# Designing a minibinder against a Sphingobacterium cAMP-binding domain

A tryptophan, surrounded by histidines and leucines, sits on a helix of our target, the cAMP-binding domain of a CRP or protein kinase regulatory subunit from Sphingobacterium. Facing it is a three-helix minibinder of 63 residues. All structures and binding effects here come from computer prediction, with nothing measured in a laboratory.

Target: MKREKYIELNDYLSRIQGDWEVRYPGLERHLQLEQLCSHEWLHYEPGCSYLVLEGVLGKYKKKSPQRYVIRAEPILTALEPSPTRFKALSDALLYKIDQQSLYELHWVYTDMIQLNHRIWLDHHKYLEYRTNLLEQPKGERLDIFRKDYQAVIPLITRKELAQYLSISEEYLRQLF

Starting binder: MKKEKISREEAFSYVLLFQSLLEQGKYKAVKEIIEYFKKRGFEANKFLKLTIKEFEKFLKEIS

Structure prediction before any mutation:
Amino acid sequence: MKREKYIELNDYLSRIQGDWEVRYPGLERHLQLEQLCSHEWLHYEPGCSYLVLEGVLGKYKKKSPQRYVIRAEPILTALEPSPTRFKALSDALLYKIDQQSLYELHWVYTDMIQLNHRIWLDHHKYLEYRTNLLEQPKGERLDIFRKDYQAVIPLITRKELAQYLSISEEYLRQLF
Amino acid sequence: MKKEKISREEAFSYVLLFQSLLEQGKYKAVKEIIEYFKKRGFEANKFLKLTIKEFEKFLKEIS
């Protein structure tokens, strides 16, 4: 029974490729579990793919919030270190696929690159999320963000939220 | 015209390179690498040809 064990994976992959279980039987055998405690930094490992199963992570450049990652959302790491790092904002559980497992999947499934294309198209929207949010009127940003990332709100300070939304703390207080 | 021989491991390294560049928002670099392969008229294995095609589609879809 895969129901509870792979719910988040199925939520993610069904959005991207509805028949993934048929096309890629045994994909789940390449998944490793990674557990983080609240406030722990995700160790940088080049060329990995992660999927959040439980909890919330934030992407930071120093203390500047860049992105949030919630249940059934991916993290893809670059081949070289970045000034941005991921921090667990709660206890978190992730699936991980490292470079070697990605290589093995591409060896086994000749059409794996087509799944990668869909994964990257989906991932691109997370990379552009904040840019698109900041193009919205300041008065609408909190409601848009709350709708998409409600789980994040109780885990960050009002100061950080104001910084992410690019509005003053005083203005943010008026919007509550 | 002589075929360019690229191993499957070598082709996969380009998948990782493109992923890394796209994650960093370096779309121009990806486009330049794709144009490099196209201009050389390389005869890549099926996997590399498909890889280039999928990244080309990605760049077109986000433009």

Each variant is compared with the baseline, the best design so far, and its swaps are kept only if it improves on that design.

## The first helix and its neighbors

Binder Q19 hydrogen bonds to target N116 and lies against that tryptophan, W120. What does Q19L do? The variant is predicted to bind more weakly, and its position on the target becomes uncertain. Leucine could cover a ring but cannot hydrogen bond, which probably matters here.

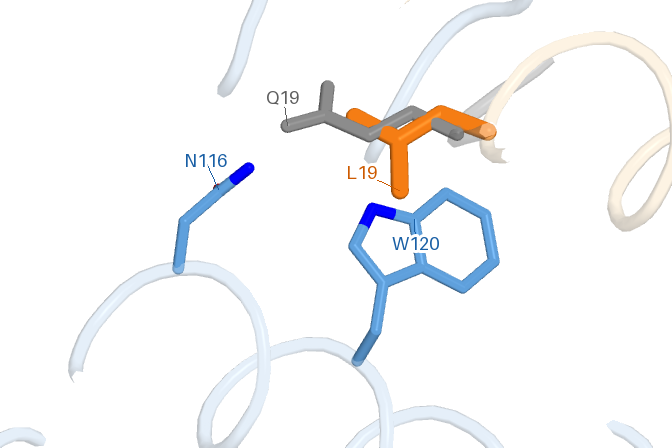
Q19L beside target N116 and W120, with the old side chain gray, the new one orange and target residues blue. In every panel, a dashed line is a polar contact in that particular model; a bond that most other predictions lack is treated as absent in the text.

On the third helix, L50 touches target I113, while E54 meets I113 and Q114 and hydrogen bonds to H117. How does L50F+E54K fare? The pair is predicted to be deleterious, with no reliable pose. Either the added bulk or the reversed charge could be responsible.

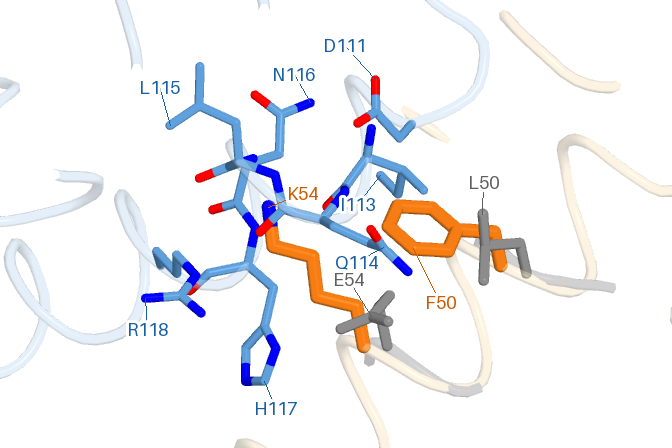
L50F+E54K laid onto the earlier pose, near target I113, Q114 and H117.

Can F12H stand in for the binder phenylalanine nestled among target L102, Y103 and H106? Predicted binding weakens, and no dependable complex emerges. Histidine keeps a ring, but a smaller, more polar one that likely suits this hydrophobic patch less well.

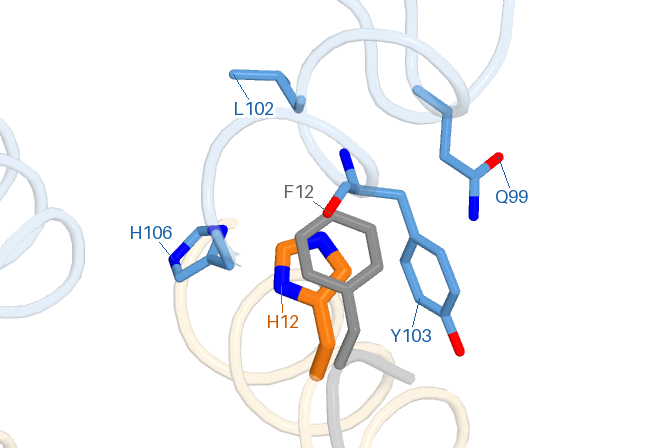
F12H with target L102, Y103 and H106.

What about L16N+E23P, where the leucine touches target L79 and Q99 and the glutamate forms a salt bridge with K59? This variant is expected to bind more weakly and cannot be placed with confidence. It gives up a hydrophobic side chain and a charge, and proline may distort the helix, so the cause is unresolved.

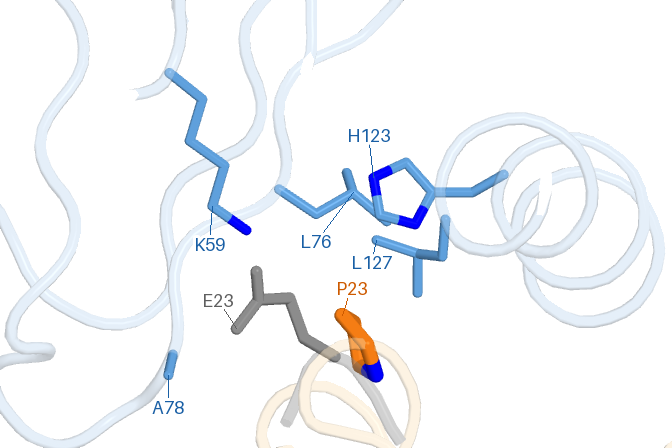
E23P laid onto the earlier pose, near target K59, L76 and H123.

Binder S20 fits against the target loop at A78 and L79, hydrogen bonding to the L79 backbone, and I62 touches H124. How does S20Y+I62R compare? It is predicted to be deleterious, leaving the pose in doubt. Tyrosine may crowd the loop, though the new arginine could also be at fault.

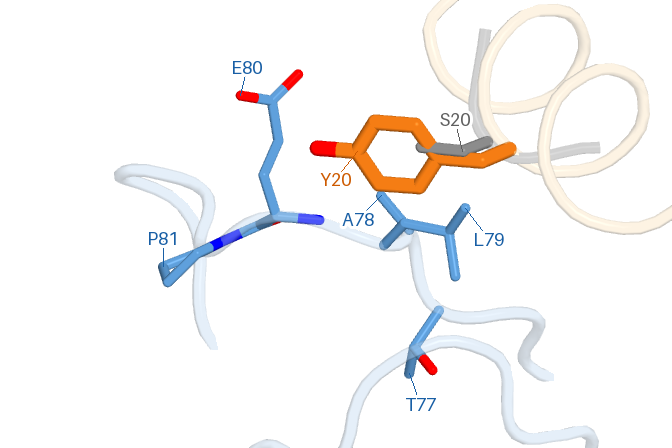
S20Y laid onto the earlier pose, beside target A78 and L79.

## The third helix and the rim

What follows from F55L+I62G, which shrinks the binder residues touching target W120 and H124, respectively? Weaker binding is predicted, without a trustworthy pose. Both swaps remove hydrophobic surface, and glycine may also fray the end of the helix.

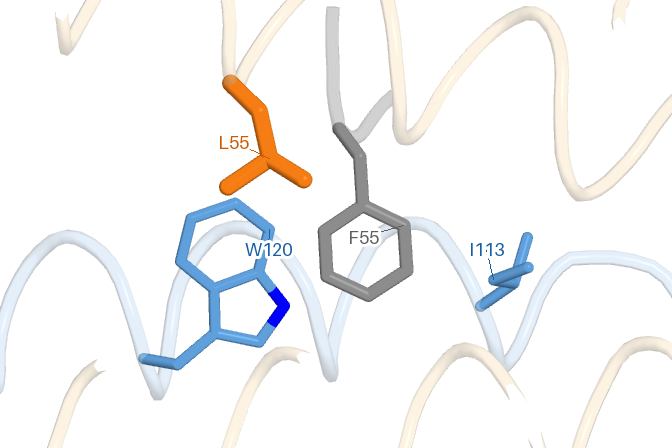
F55L with target I113 and W120.

Q19N+E54W alters the binder's link to target N116 and W120, along with the glutamate beside I113, Q114 and H117. What is the result? The variant is predicted to bind far more tightly and becomes the baseline. N19 hydrogen bonds to both N116 and W120. W54 keeps the glutamate's neighbors and bonds to H117 through its backbone, while binder F58 loses touch with H117. A better-placed amide and a broad ring could both help, but their shares are unknown.

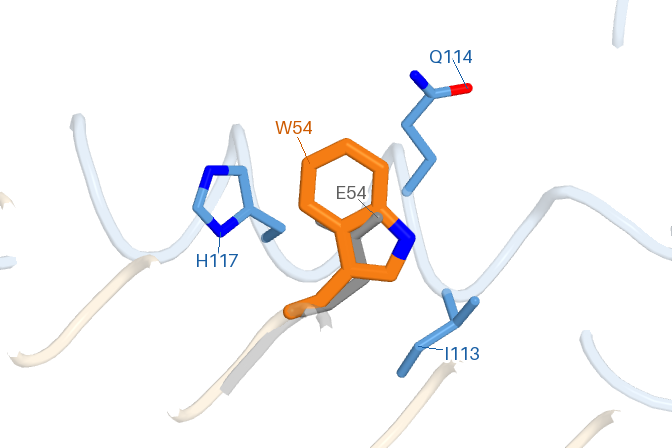
E54W with target I113, Q114 and H117.

At the rim, binder Q24 touches target A78, and E61 touches L121. Where does Q24F+E61H lead? The pair is predicted to be strongly deleterious, and the binding arrangement becomes unclear. A ring may fit poorly at either position, or the lost negative charge may matter.

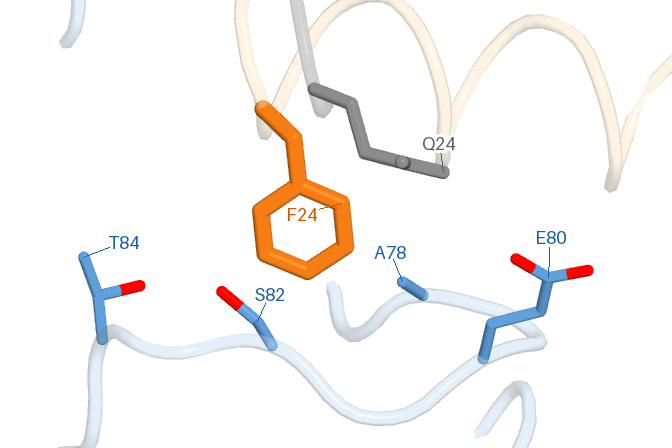
Q24F near target A78, E80 and S82.

In this baseline, binder F55 only grazes target I113 and N116. What does the hydroxyl of F55Y bring? The swap is predicted to be neutral and is not kept. Y55 does hydrogen bond to N116, but the bond may merely repay the cost of shedding water.

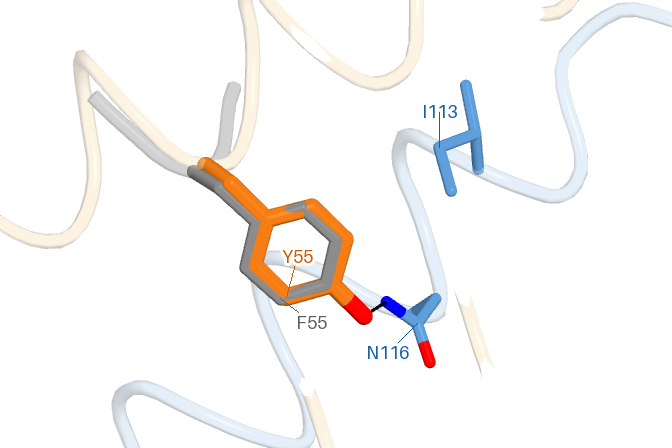
F55Y with target I113 and N116.

Binder E23 now touches target W120 as well as pairing with K59, and F47 rests against H106. How is E23D+F47M received? Much weaker binding is predicted, with no convincing pose. Aspartate keeps the charge but may fall short of K59, while methionine gives up a flat ring. Either could explain the loss.

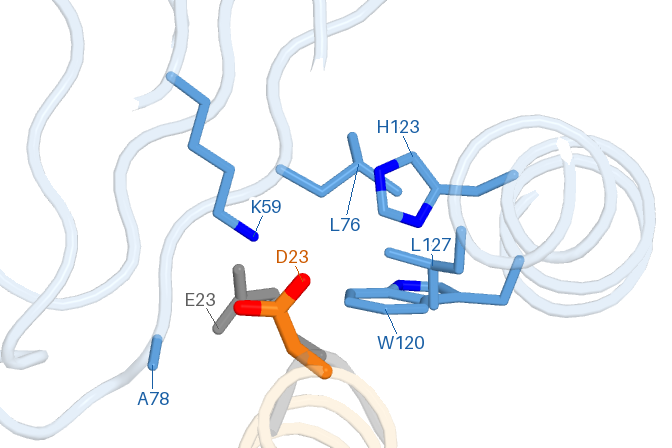
E23D near target K59, W120 and H123.

Binder T51 lies against target I113, so what happens with T51I? This variant is predicted to bind more tightly and takes over as the baseline. I51 meets the same partner, and an all-hydrocarbon side chain plausibly matches it better than one bearing a hydroxyl. Elsewhere, binder E23 leaves W120, touches L76 and hydrogen bonds to H123.

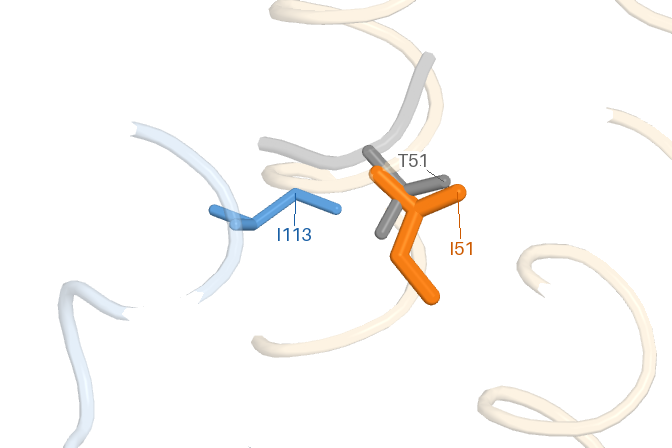
T51I against target I113.

## Along the target's aromatic residues

Does L22Y suit the spot where a binder leucine leans on target W120? The swap is predicted to be highly deleterious, and the complex can no longer be modelled reliably. The longer, rigid tyrosine may not fit where leucine does.

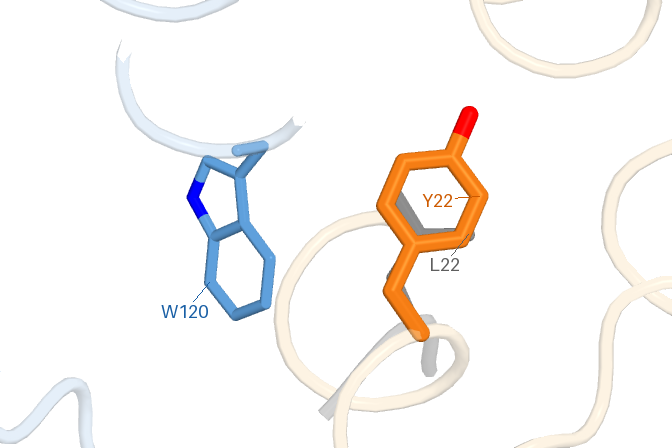
L22Y beside target W120.

How does L16Q treat the binder's contact with target L79 and Q99? The variant is expected to bind more weakly. Q16 keeps both neighbors, while binder E23 trades its H123 bond for contact with W120. An amide is probably a poorer partner for L79 than leucine is, which would also fit the earlier variant containing L16N.

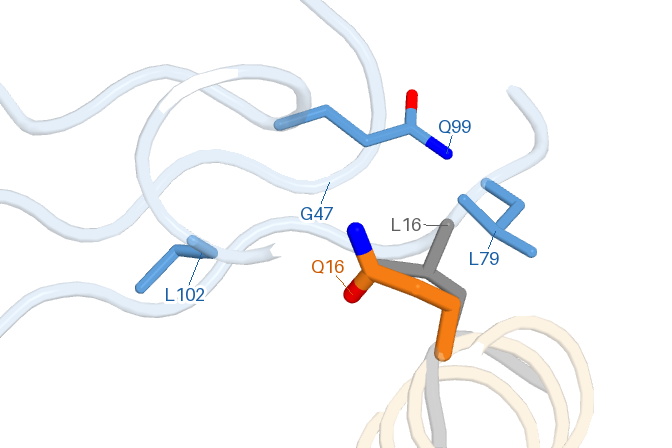
L16Q with target L79, Q99 and L102.

Binder R8 lies along target W107 and hydrogen bonds to the H106 backbone, while Q24 touches A78. What comes of R8F+Q24E? The pair is predicted to be beneficial, and both swaps join the baseline. F8 contacts Y103, H106 and W107, and E24 stays against A78, although the H106 bond and one from binder E9 to Y103 disappear. A ring among aromatic neighbors is an appealing explanation, but the new charge may contribute too.

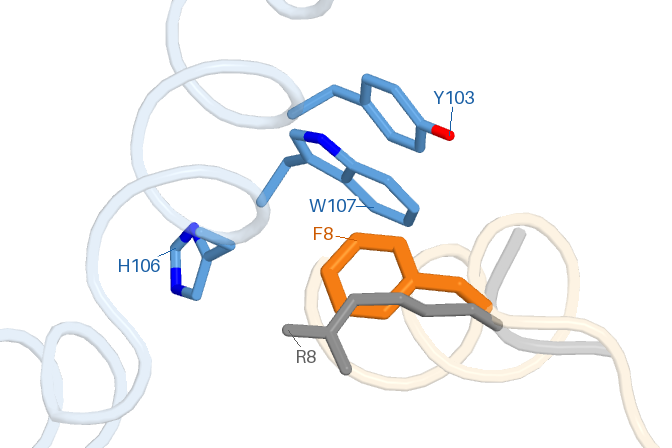
R8F with target Y103, H106 and W107.

## In and around the central site

What should we expect of F37L+K57Q, given that F37, on the binder's middle helix, has no lasting target contact and K57 touches H117? Predicted binding is about the same, so the baseline stands. L37 remains outside the interface, Q57 still touches H117, and binder E23 picks up W120. That H117 contact apparently needs no positive charge.

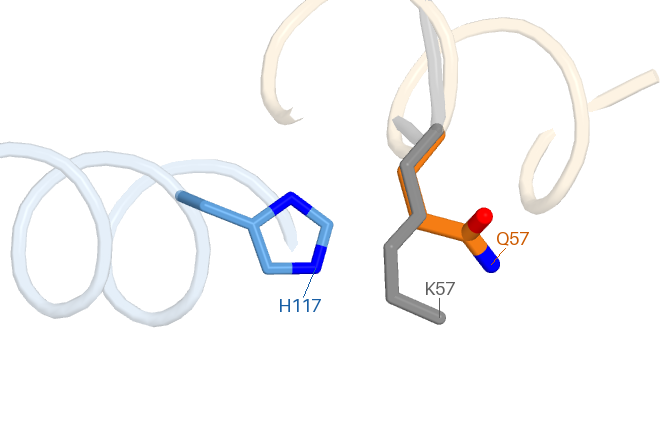
K57Q beside target H117.

N19A trims away the binder amide that bonds to target N116 and W120. With what effect? The variant is predicted to bind far more weakly. A19 still touches W120, but the hydrogen bonds vanish, and binder E23 and E24 lose contact with L76 and A78, respectively. This single swap suggests that the amide helps seat the first helix.

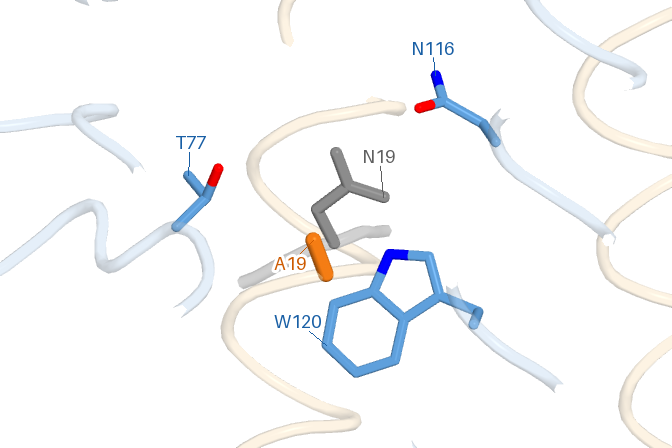
N19A with target T77, N116 and W120.

Binder L48 makes no persistent contact with the target. How does L48T turn out? It is predicted to be deleterious. T48 also stays clear of the target, yet binder I51 loses I113, E24 loses A78, and E23 shifts from L76 to W120. The effect seems indirect, perhaps because threonine supports the helical bundle less well.

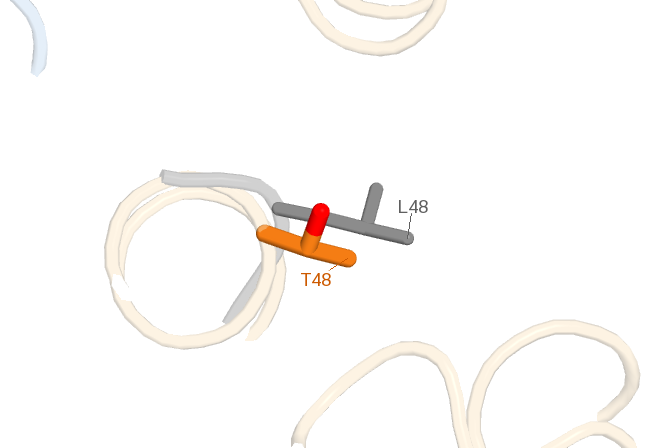
L48T, with no target residue close enough to be drawn.

N19L+Y27W replaces the binder asparagine at target N116 and W120, plus the tyrosine that touches and hydrogen bonds to H124. What does the prediction say? It points to much weaker binding and gives no secure pose. Losing the amide fits the results for Q19L and N19A, so the effect of W27 itself is unknown.

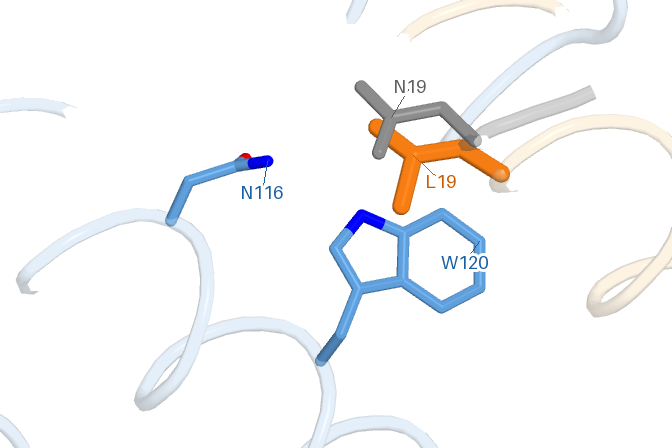
N19L beside target N116 and W120.

And F18L+K57Q, which pairs a binder phenylalanine lacking regular target contact with the lysine at target H117? The combination is predicted to be neutral and is set aside. L18 makes no lasting contact, Q57 keeps H117, and binder L50 gains I113. Binder E23 exchanges L76 and H123 for W120, suggesting that these shifting contacts matter little.

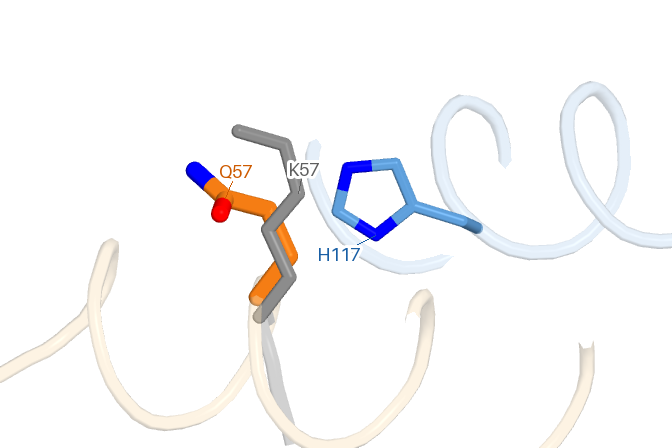
K57Q with target H117.

## What this target wants

The best design carries R8F+Q19N+Q24E+T51I+E54W. It has a confidently modelled interface and is predicted to bind far more tightly than the starting binder.

Final binder: MKKEKISFEEAFSYVLLFNSLLEEGKYKAVKEIIEYFKKRGFEANKFLKLIIKWFEKFLKEIS

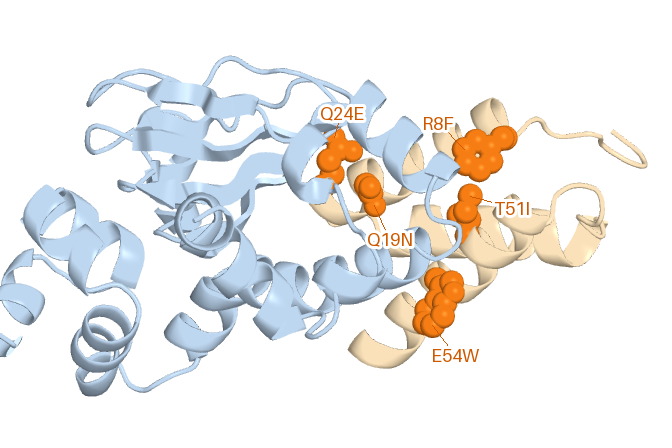
The final complex, with the target pale blue, the binder pale orange and side chains that differ from the start as orange spheres.

The predictions favor a small polar anchor surrounded by hydrophobic contacts. The anchor is binder N19, hydrogen bonded to target N116 and W120. Around it, single swaps support phenylalanine at binder position 12 against L102, Y103 and H106, leucine at 16 against L79, leucine at 22 against W120, and isoleucine at 51 against I113.

The favored design also sets W54 across target I113, Q114 and H117, and F8 against Y103, H106 and W107, though each arrived with another swap. With similar caution, keep a small S20 at the L79 loop, E23 paired with K59, and Y27 bonded to H124. Binder F58, never varied, covers W120, L121 and H124.

The predictions argue against nonpolar residues at binder position 19, more polar ones at 12 or 16, and tyrosine at 22. Position 57 accepts glutamine and 55 accepts tyrosine, without predicted gain. Even away from the target, take care with hydrophobic residues such as L48, which may hold the binding helices in place.